The surface covered by this 77-residue minibinder is largely hydrophobic, formed by several helices and an extended loop of its target, a MerR family transcriptional regulator from Bacillaceae. Charged residues lie along its edges, and the binder's two helices rest across it.

Target sequence: MDEIKRNEALFPISVVKEITNLTARQIRYYEEQGLINPGRNKGNHRVYSLNDIARCLEIKRYIDQGLNIAGIKAVYDSKVQEKNIIPNHMEKLKIDLSDLELRELLVKVKKKIYGS

Starting binder sequence: DEGETPEDKLLAKKAKAAREDLRKILMKRYEERLAEADKKKGLSEEEKKELRKIGRIQAETMATKLVLKVIAENPNQ

Folding the sequences together gives this model.
């Protein structure tokens, strides 16, 4: 996770669509609104960073909460970052993984995607 | 979507499948932790419902990050 530069453009639109469950039209709309800023590859096709994907997911959550695009822009144009407060006893229940468990999961993911 | 290669589409399909597999594994672990917390503290049904909602977000977020990490670390494949 920490080894990936968050602004490095690494991911094609197909991955973004499948991971976010957004259409290409929705993703382009977010770009048109200035909410994400993807890079371009040698063929002049859009490539997305981890930050672009995170922003798409965040925008989707705001829309699900009832914000329109103008409201979302206002959130990002302000300096105020509002966080939902979760009671401490609920917030402490986390998925934690040992280093070994994490490595085993990454091996499974690599095998599932690439076959080895 | 213009300029999407068959390789990109296949990668995306496999990434989605891997993410779903991983999400299920992570959610199962979260449910084990929830059951332990319930046994230790005694949680109301409302508290368990809210904790499951939080757990689904954690599992989805972690599954996404791990899948994207694998893709970023294997650029030729």
């Amino acid at each position: 996770m920490d080894e990936i530069k968050r602004n490095e453009a690494l991911f094609p639109i197909s991955v973004v669509k499948e991971i976010t469950n957004l259409t290409a039209r929705q993703i382009r709309y977010y770009e048109e609104q200035g909410l994400i800023n993807p890079g371009r590859n040698k063929g002049n096709h859009r490539v997305y960073s981890l930050n672009d994907i995170a922003r798409c997911l965040e925008i989707k959550r705001y829309i699900d909460q009832g914000l329109n695009i103008a409201g979302i822009k206002a959130v990002y144009d302000s300096k105020v970052q509002e966080k939902n407060i979760i009671p401490n006893h609920m917030e402490k229940l986390k998925i934690d993984l040992s280093d070994l468990e994490l490595r085993e999961l990454l091996v499974k993911v690599k095998k599932k995607i690439y076959g080895s | 979507d213009e300029g999407e290669t068959p390789e990109d589409k296949l990668l995306a399909k496999k990434a989605k499948a891997a993410r779903e597999d991983l999400r299920k594994i992570l959610m199962k672990r979260y449910e084990e932790r929830l059951a332990e917390a319930d046994k230790k503290k005694g949680l109301s049904e409302e508290e368990k419902k809210e904790l499951r909602k939080i757990g689904r977000i954690q599992a989805e977020t972690m599954a996404t990050k791990l899948v994207l990490k694998v893709i970023a670390e294997n650029p030729n494949q």

All structures and binding outcomes here are computational predictions, not measurements. Each variant is made from, and compared with, the best design so far, called the incumbent. Changes are always in the binder.

## Variant 1: A12G, K16R, K69R

In the binder's first helix, A12 rests on target S14, V15 and E18, and K16 forms a salt bridge with target E18. In the second, K69 lies against target I4 and L106.

Predicted binding is improved, and this variant becomes the incumbent. G12 only grazes the target, R16 keeps the salt bridge, and R69 contacts target M1 and L106. These contacts offer no clear explanation, and no single change can take the credit.

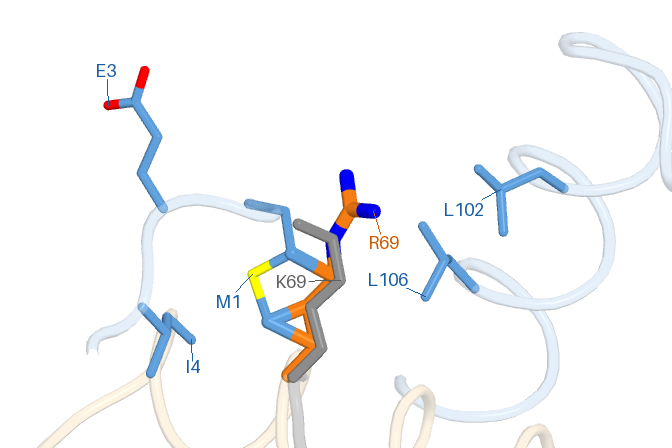
K69R near target M1, I4 and L106, with the old side chain gray, the new one orange and target residues blue. Here and below, any dashes link polar atoms that lie close in one sampled model; the description keeps to bonds found in a majority of the models.

## Variant 2: D8R, R69F, V70M

Binder D8 sits against target P12, R69 against target M1 and L106, and V70 among target L106, V109, K110 and Y114.

The combination sharply reduces predicted binding. R8 adds a backbone hydrogen bond to target S14, F69 trades target L106 for I4, and M70 keeps valine's neighbours. The longer methionine may crowd its site, though the charge reversal or the new ring could also be responsible.

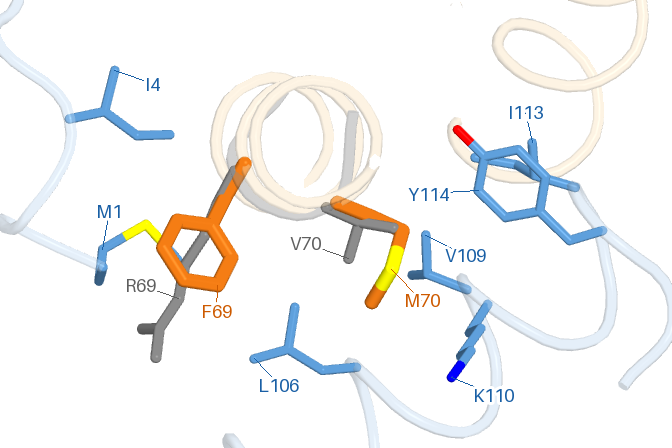
V70M and R69F with target M1, I4, L106, V109, K110 and Y114.

## Variant 3: L68I

L68, in the binder's second helix, lies on the hydrophobic target residues F11 and I53.

With isoleucine here, predicted binding is reduced. I68 keeps these partners and also reaches target L50, so lost contacts are not the explanation. Isoleucine branches closer to the backbone, which may suit this helical site less well.

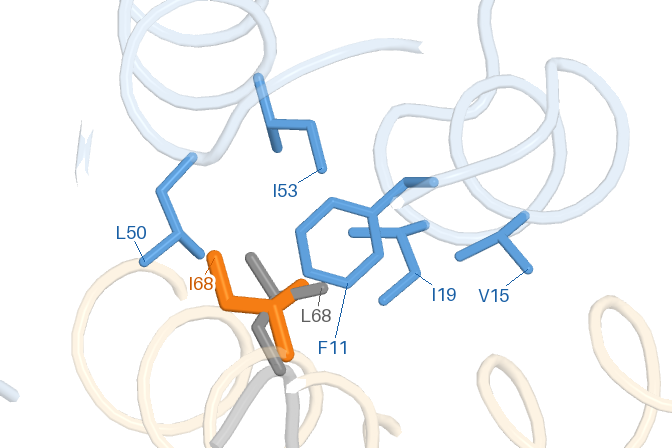
L68I beside target F11, L50 and I53.

## Variant 4: G55N

G55, in the binder's second helix, makes only glancing contact with target I95.

Predicted binding is essentially unchanged, and the incumbent stays. N55 finds no lasting partner, and some binder contacts with target M90 and L93 lapse. The added amide appears to have little to engage.

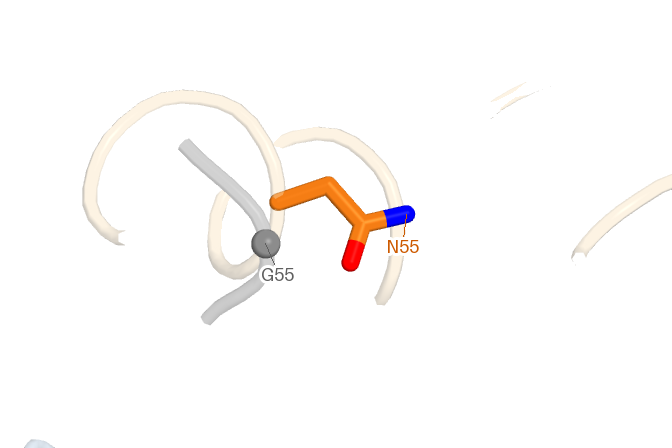
G55N, with no target residue near enough to be drawn.

## Variant 5: R69L

Binder R69 lays its long side chain against target M1 and L106.

Leucine leaves predicted binding about unchanged and is not kept. L69 contacts target I4 instead, which suggests that this position has alternative nonpolar partners and does not need a positive charge.

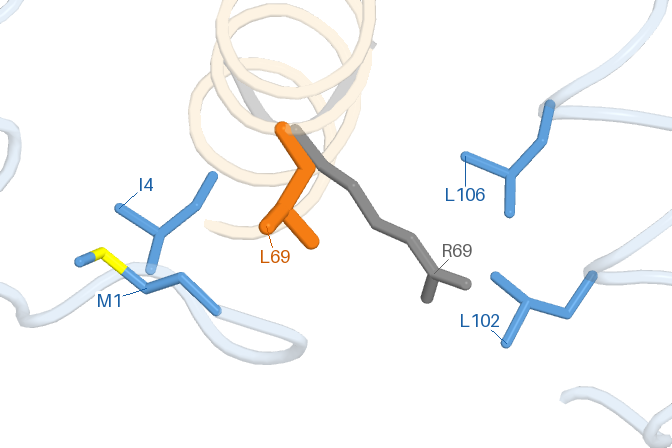
R69L among target M1, I4, L102 and L106.

## Variant 6: T64V

T64, in the binder's second helix, only brushes target I19 and L57.

This change improves predicted binding and is carried forward. V64 settles against those same residues, while binder V67 gains contact with target I19 and binder R19 hydrogen-bonds to its backbone. Valine has a methyl group where threonine has a hydroxyl, so the likely benefit is a better chemical match to a greasy patch at almost the same size.

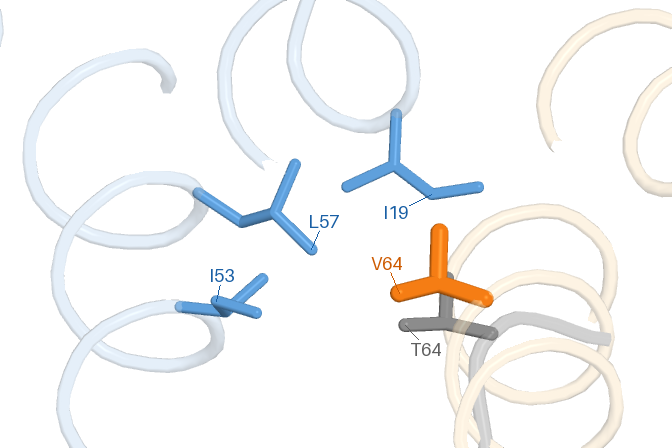
T64V with target I19, I53 and L57.

## Variant 7: L68W, E73I

In the new incumbent, L68 contacts target F11, L50 and I53, and E73 is just within reach of target M1.

Predicted binding is greatly reduced. W68 gains target I4 but loses I53, I73 rests on target M1, and binder V67 parts from target I19. Tryptophan may be too bulky for the leucine site, although its effect cannot be separated from that of E73I.

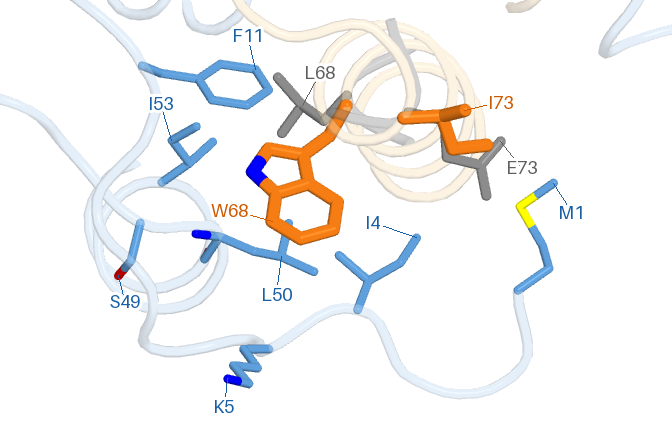
L68W and E73I near target M1, I4, F11, L50 and I53.

## Variant 8: G3S, A18L, L22I

G3, in the binder's opening loop, skims target H45. In the first helix, A18 meets target K112 and I113, and L22 meets target L105 and V109.

Together the changes reduce predicted binding. S3 remains peripheral, L18 adds target V109, and I22 loses target L105. Binder R29 also loses its hydrogen bond to the backbone of target D96. Reshaping this face may disturb how the helix sits on the target.

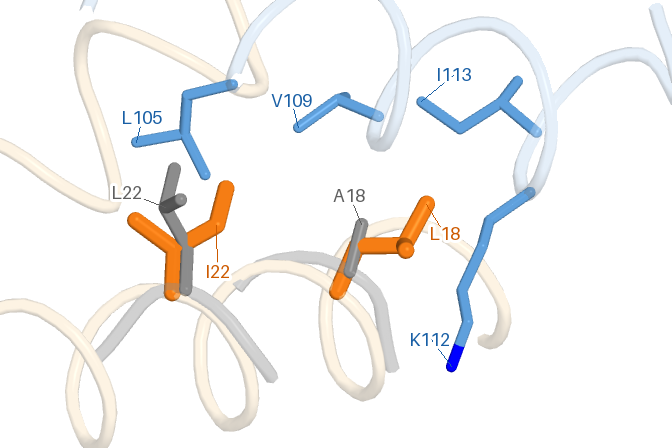
A18L and L22I facing target L105, V109, K112 and I113.

## Variant 9: A17P

A17 lies within the binder's first helix and hardly contacts target K112.

Proline brings a large reduction in predicted binding. Its own contact is just as marginal, but the binder shifts on the target: binder E4 leaves target I13 and K17, and binder D8 leaves target P12, while new contacts form with target E18, L57 and R61. Proline lacks the amide hydrogen used in helical hydrogen bonding, so it probably distorts the helix.

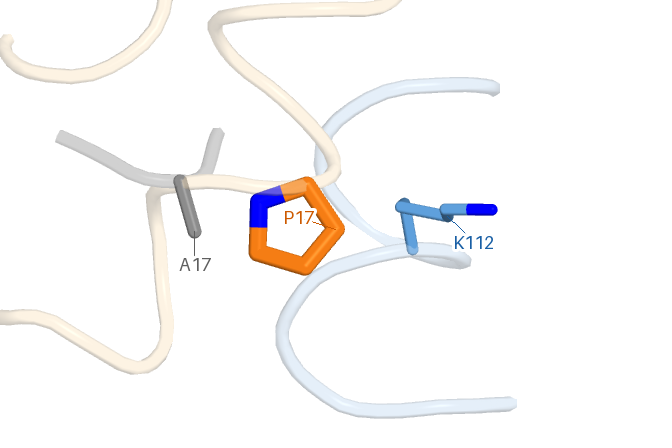
A17P next to target K112.

## Variant 10: K14R, A59S

Binder K14 leans on target I113, and binder A59 lightly touches target I95.

The result is roughly unchanged predicted binding, so neither change is kept. R14 retains the contact and adds a hydrogen bond to the backbone of target I113, while S59 stays marginal. The new bond may gain little because it replaces bonds to water.

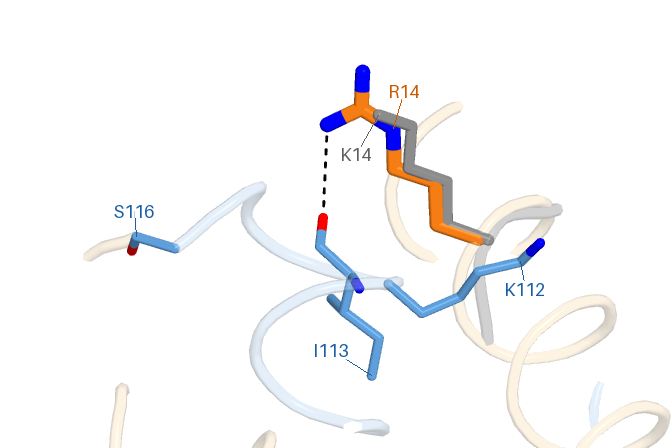
K14R with target K112, I113 and S116.

## Variant 11: G3K, Y30F, K65F

Binder G3 grazes target H45, Y30 covers target L93 and I95, and K65 sits near another positive charge, target R6.

Predicted binding is about unchanged, and the incumbent stands. K3 reaches target H45, F65 meets target L50 and A54, and F30 keeps only target I95. Binder Q58 loses its hydrogen bond to the backbone of target L93. Relief of charge repulsion may be offset by losses along the target's loop.

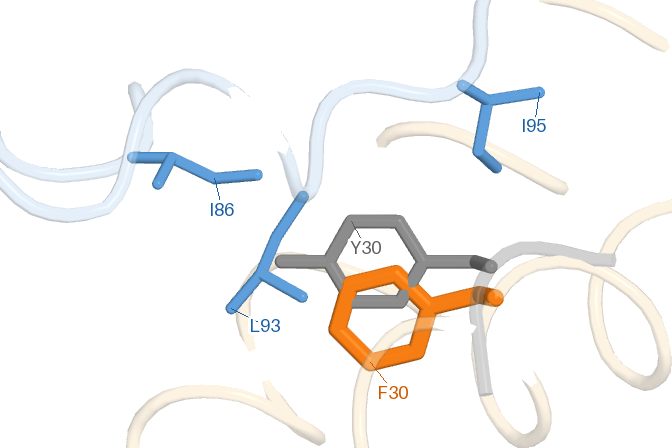
Y30F near target I86, L93 and I95.

## Variant 12: E4P, E47Q, I54S

E4, in the binder's opening loop, touches target I13 and forms a salt bridge with target K17. In the second helix, E47 scarcely reaches target H89, and I54 has no consistent partner.

Here predicted binding is reduced. P4 merely brushes target S14, and neither Q47 nor S54 holds a contact. Losing the glutamate's interactions is the most evident candidate, though it is not tested alone.

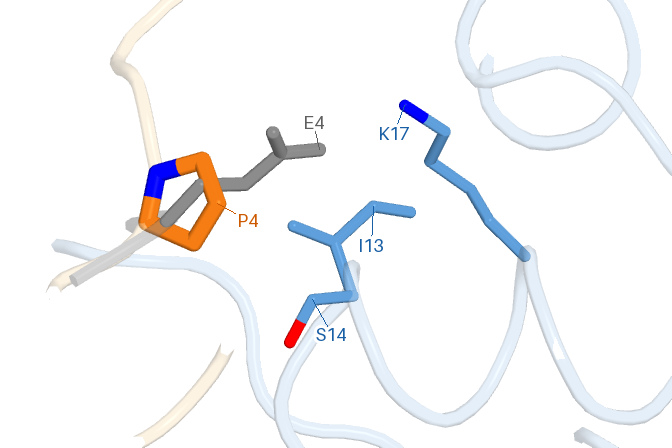
E4P beside target I13, S14 and K17.

## Variant 13: R19M, K65E

Binder R19 lies against target I19 and hydrogen-bonds to its backbone. Binder K65 still faces target R6.

The pair improves predicted binding and gives the next incumbent. M19 gives up the hydrogen bond but stays on target I19. E65 forms a salt bridge with target R6 and contacts target L50, and binder E60 now pairs with target R61. Turning repulsion into attraction is a plausible cause, though methionine may also suit the nonpolar patch better than arginine.

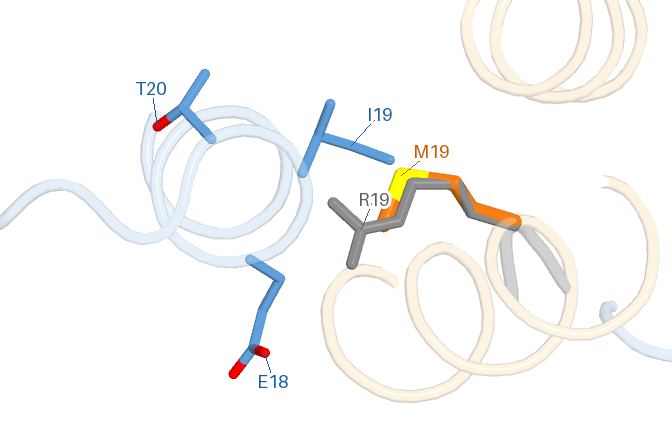
R19M with target E18, I19 and T20.

## Variant 14: A15M, Q77D

A15, in the binder's first helix, has faint contact with target I19 and I113. The binder's last residue, Q77, rests on target Y114.

Predicted binding is strongly reduced. M15 presses on target V15, which binder L11 no longer touches, and D77 has no stable partner. Binder E4 loses its hydrogen bond to target S14. Methionine may wedge the surfaces apart, and the lost terminal contact could add to the cost.

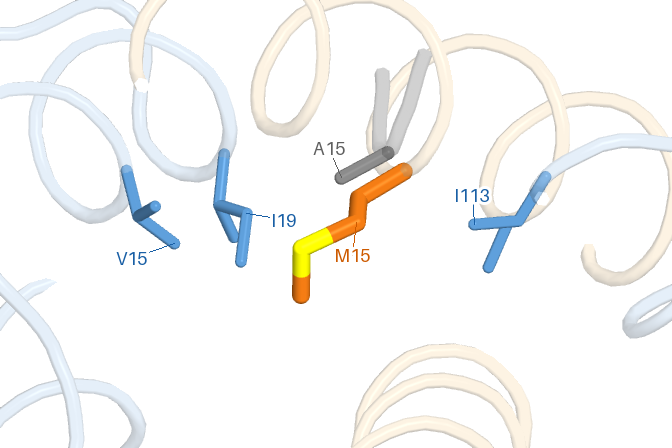
A15M among target V15, I19 and I113.

## Variant 15: G12A, R16K, L68A

The first two changes restore starting residues. Binder G12 skims target S14, V15 and E18, R16 pairs with target E18, and L68 sits on target F11, L50 and I53.

This set reduces predicted binding. A12 regains closer contact and K16 keeps the salt bridge, but A68 falls short of target I53. An underfilled hydrophobic site is a likely reason, although the reversions may matter too.

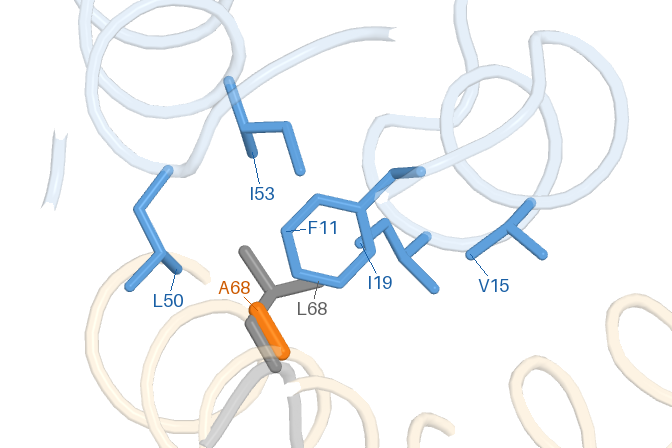
L68A facing target F11, L50 and I53.

## Variant 16: D8T, A15Y

Binder D8 contacts target P12, while binder A15 sits at the fringe of target I19 and I113.

A reduction in predicted binding follows. Y15 makes fuller contact with alanine's neighbours, but T8 leaves target P12, and binder E4 loses contacts with target I13 and S14. As with methionine, a large residue at position 15 may loosen the binder's opening loop, though neither is tried alone.

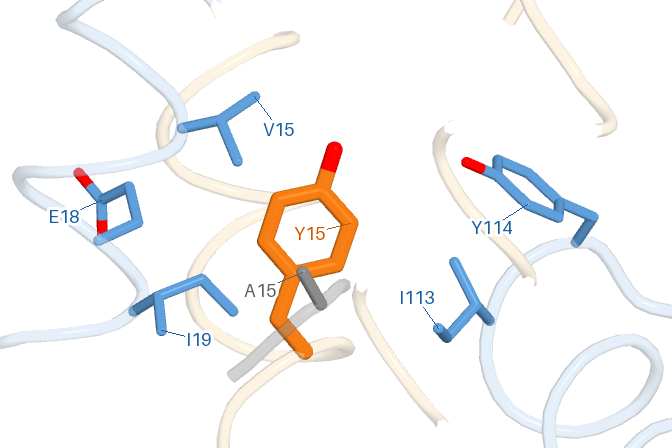
A15Y with target V15, E18, I19, I113 and Y114.

## Variant 17: L68F, V70R

Binder L68 occupies the patch of target F11, L50 and I53, and binder V70 nestles among target L106, V109, K110 and Y114.

Predicted binding is reduced by a wide margin. F68 loses target I53, and R70 loses target L106 and Y114. The rigid ring may fit poorly, and arginine brings a probably unfavourable charge to a mostly hydrophobic site beside target K110.

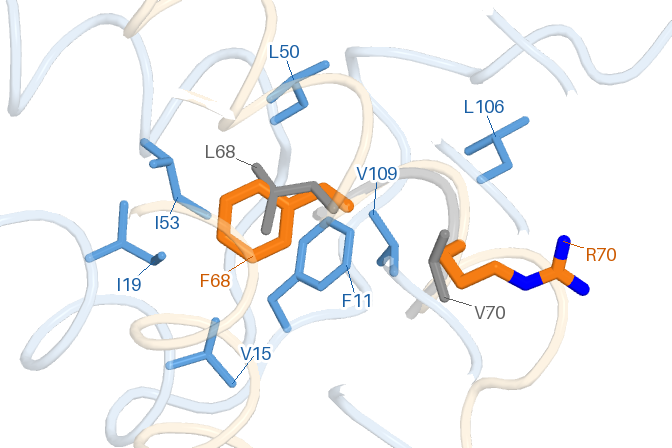
L68F and V70R near target F11, L50, I53, L106 and V109.

## The final design

Variant 13 is the best overall, with predicted binding greatly improved over the start and a confidently modelled interface. It carries A12G, K16R, R19M, T64V, K65E and K69R.

Final binder sequence: DEGETPEDKLLGKKARAAMEDLRKILMKRYEERLAEADKKKGLSEEEKKELRKIGRIQAETMAVELVLRVIAENPNQ

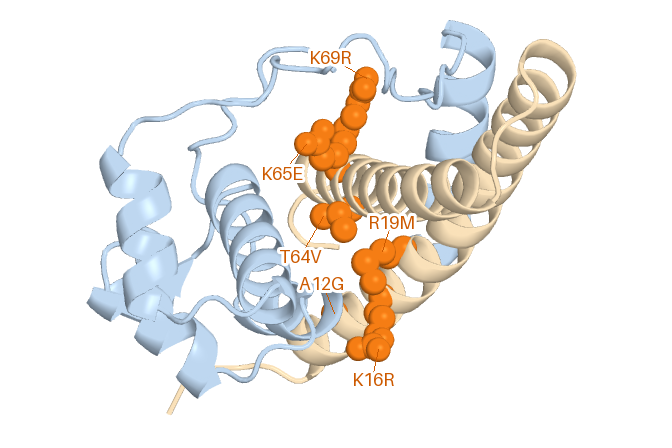
The final complex, with the target pale blue, the binder pale orange and side chains that differ from the start as orange spheres.

## What this target wants

The predictions favour closely fitting aliphatic side chains on the binder's second helix: valine at 64 against target I19 and L57, leucine at 68 against target F11, L50 and I53, and valine at 70 among target L106, V109 and Y114. Single changes support the first two, while the evidence at 70 comes from combinations. Position 69 accepts arginine or leucine. In the first helix, the modelled interface uses binder M19 on target I19, L22 on target L105 and V109, and L26 and Y30 on the loop around target I95.

Around this core, the predictions favour complementary charges, with binder glutamates at 4 and 65 facing target K17 and R6, and a basic residue at 16 facing target E18. They argue against proline within the first helix and against reshaping binder L68. More tentatively, they disfavour bulky residues at binder position 15 and long or charged ones at 70.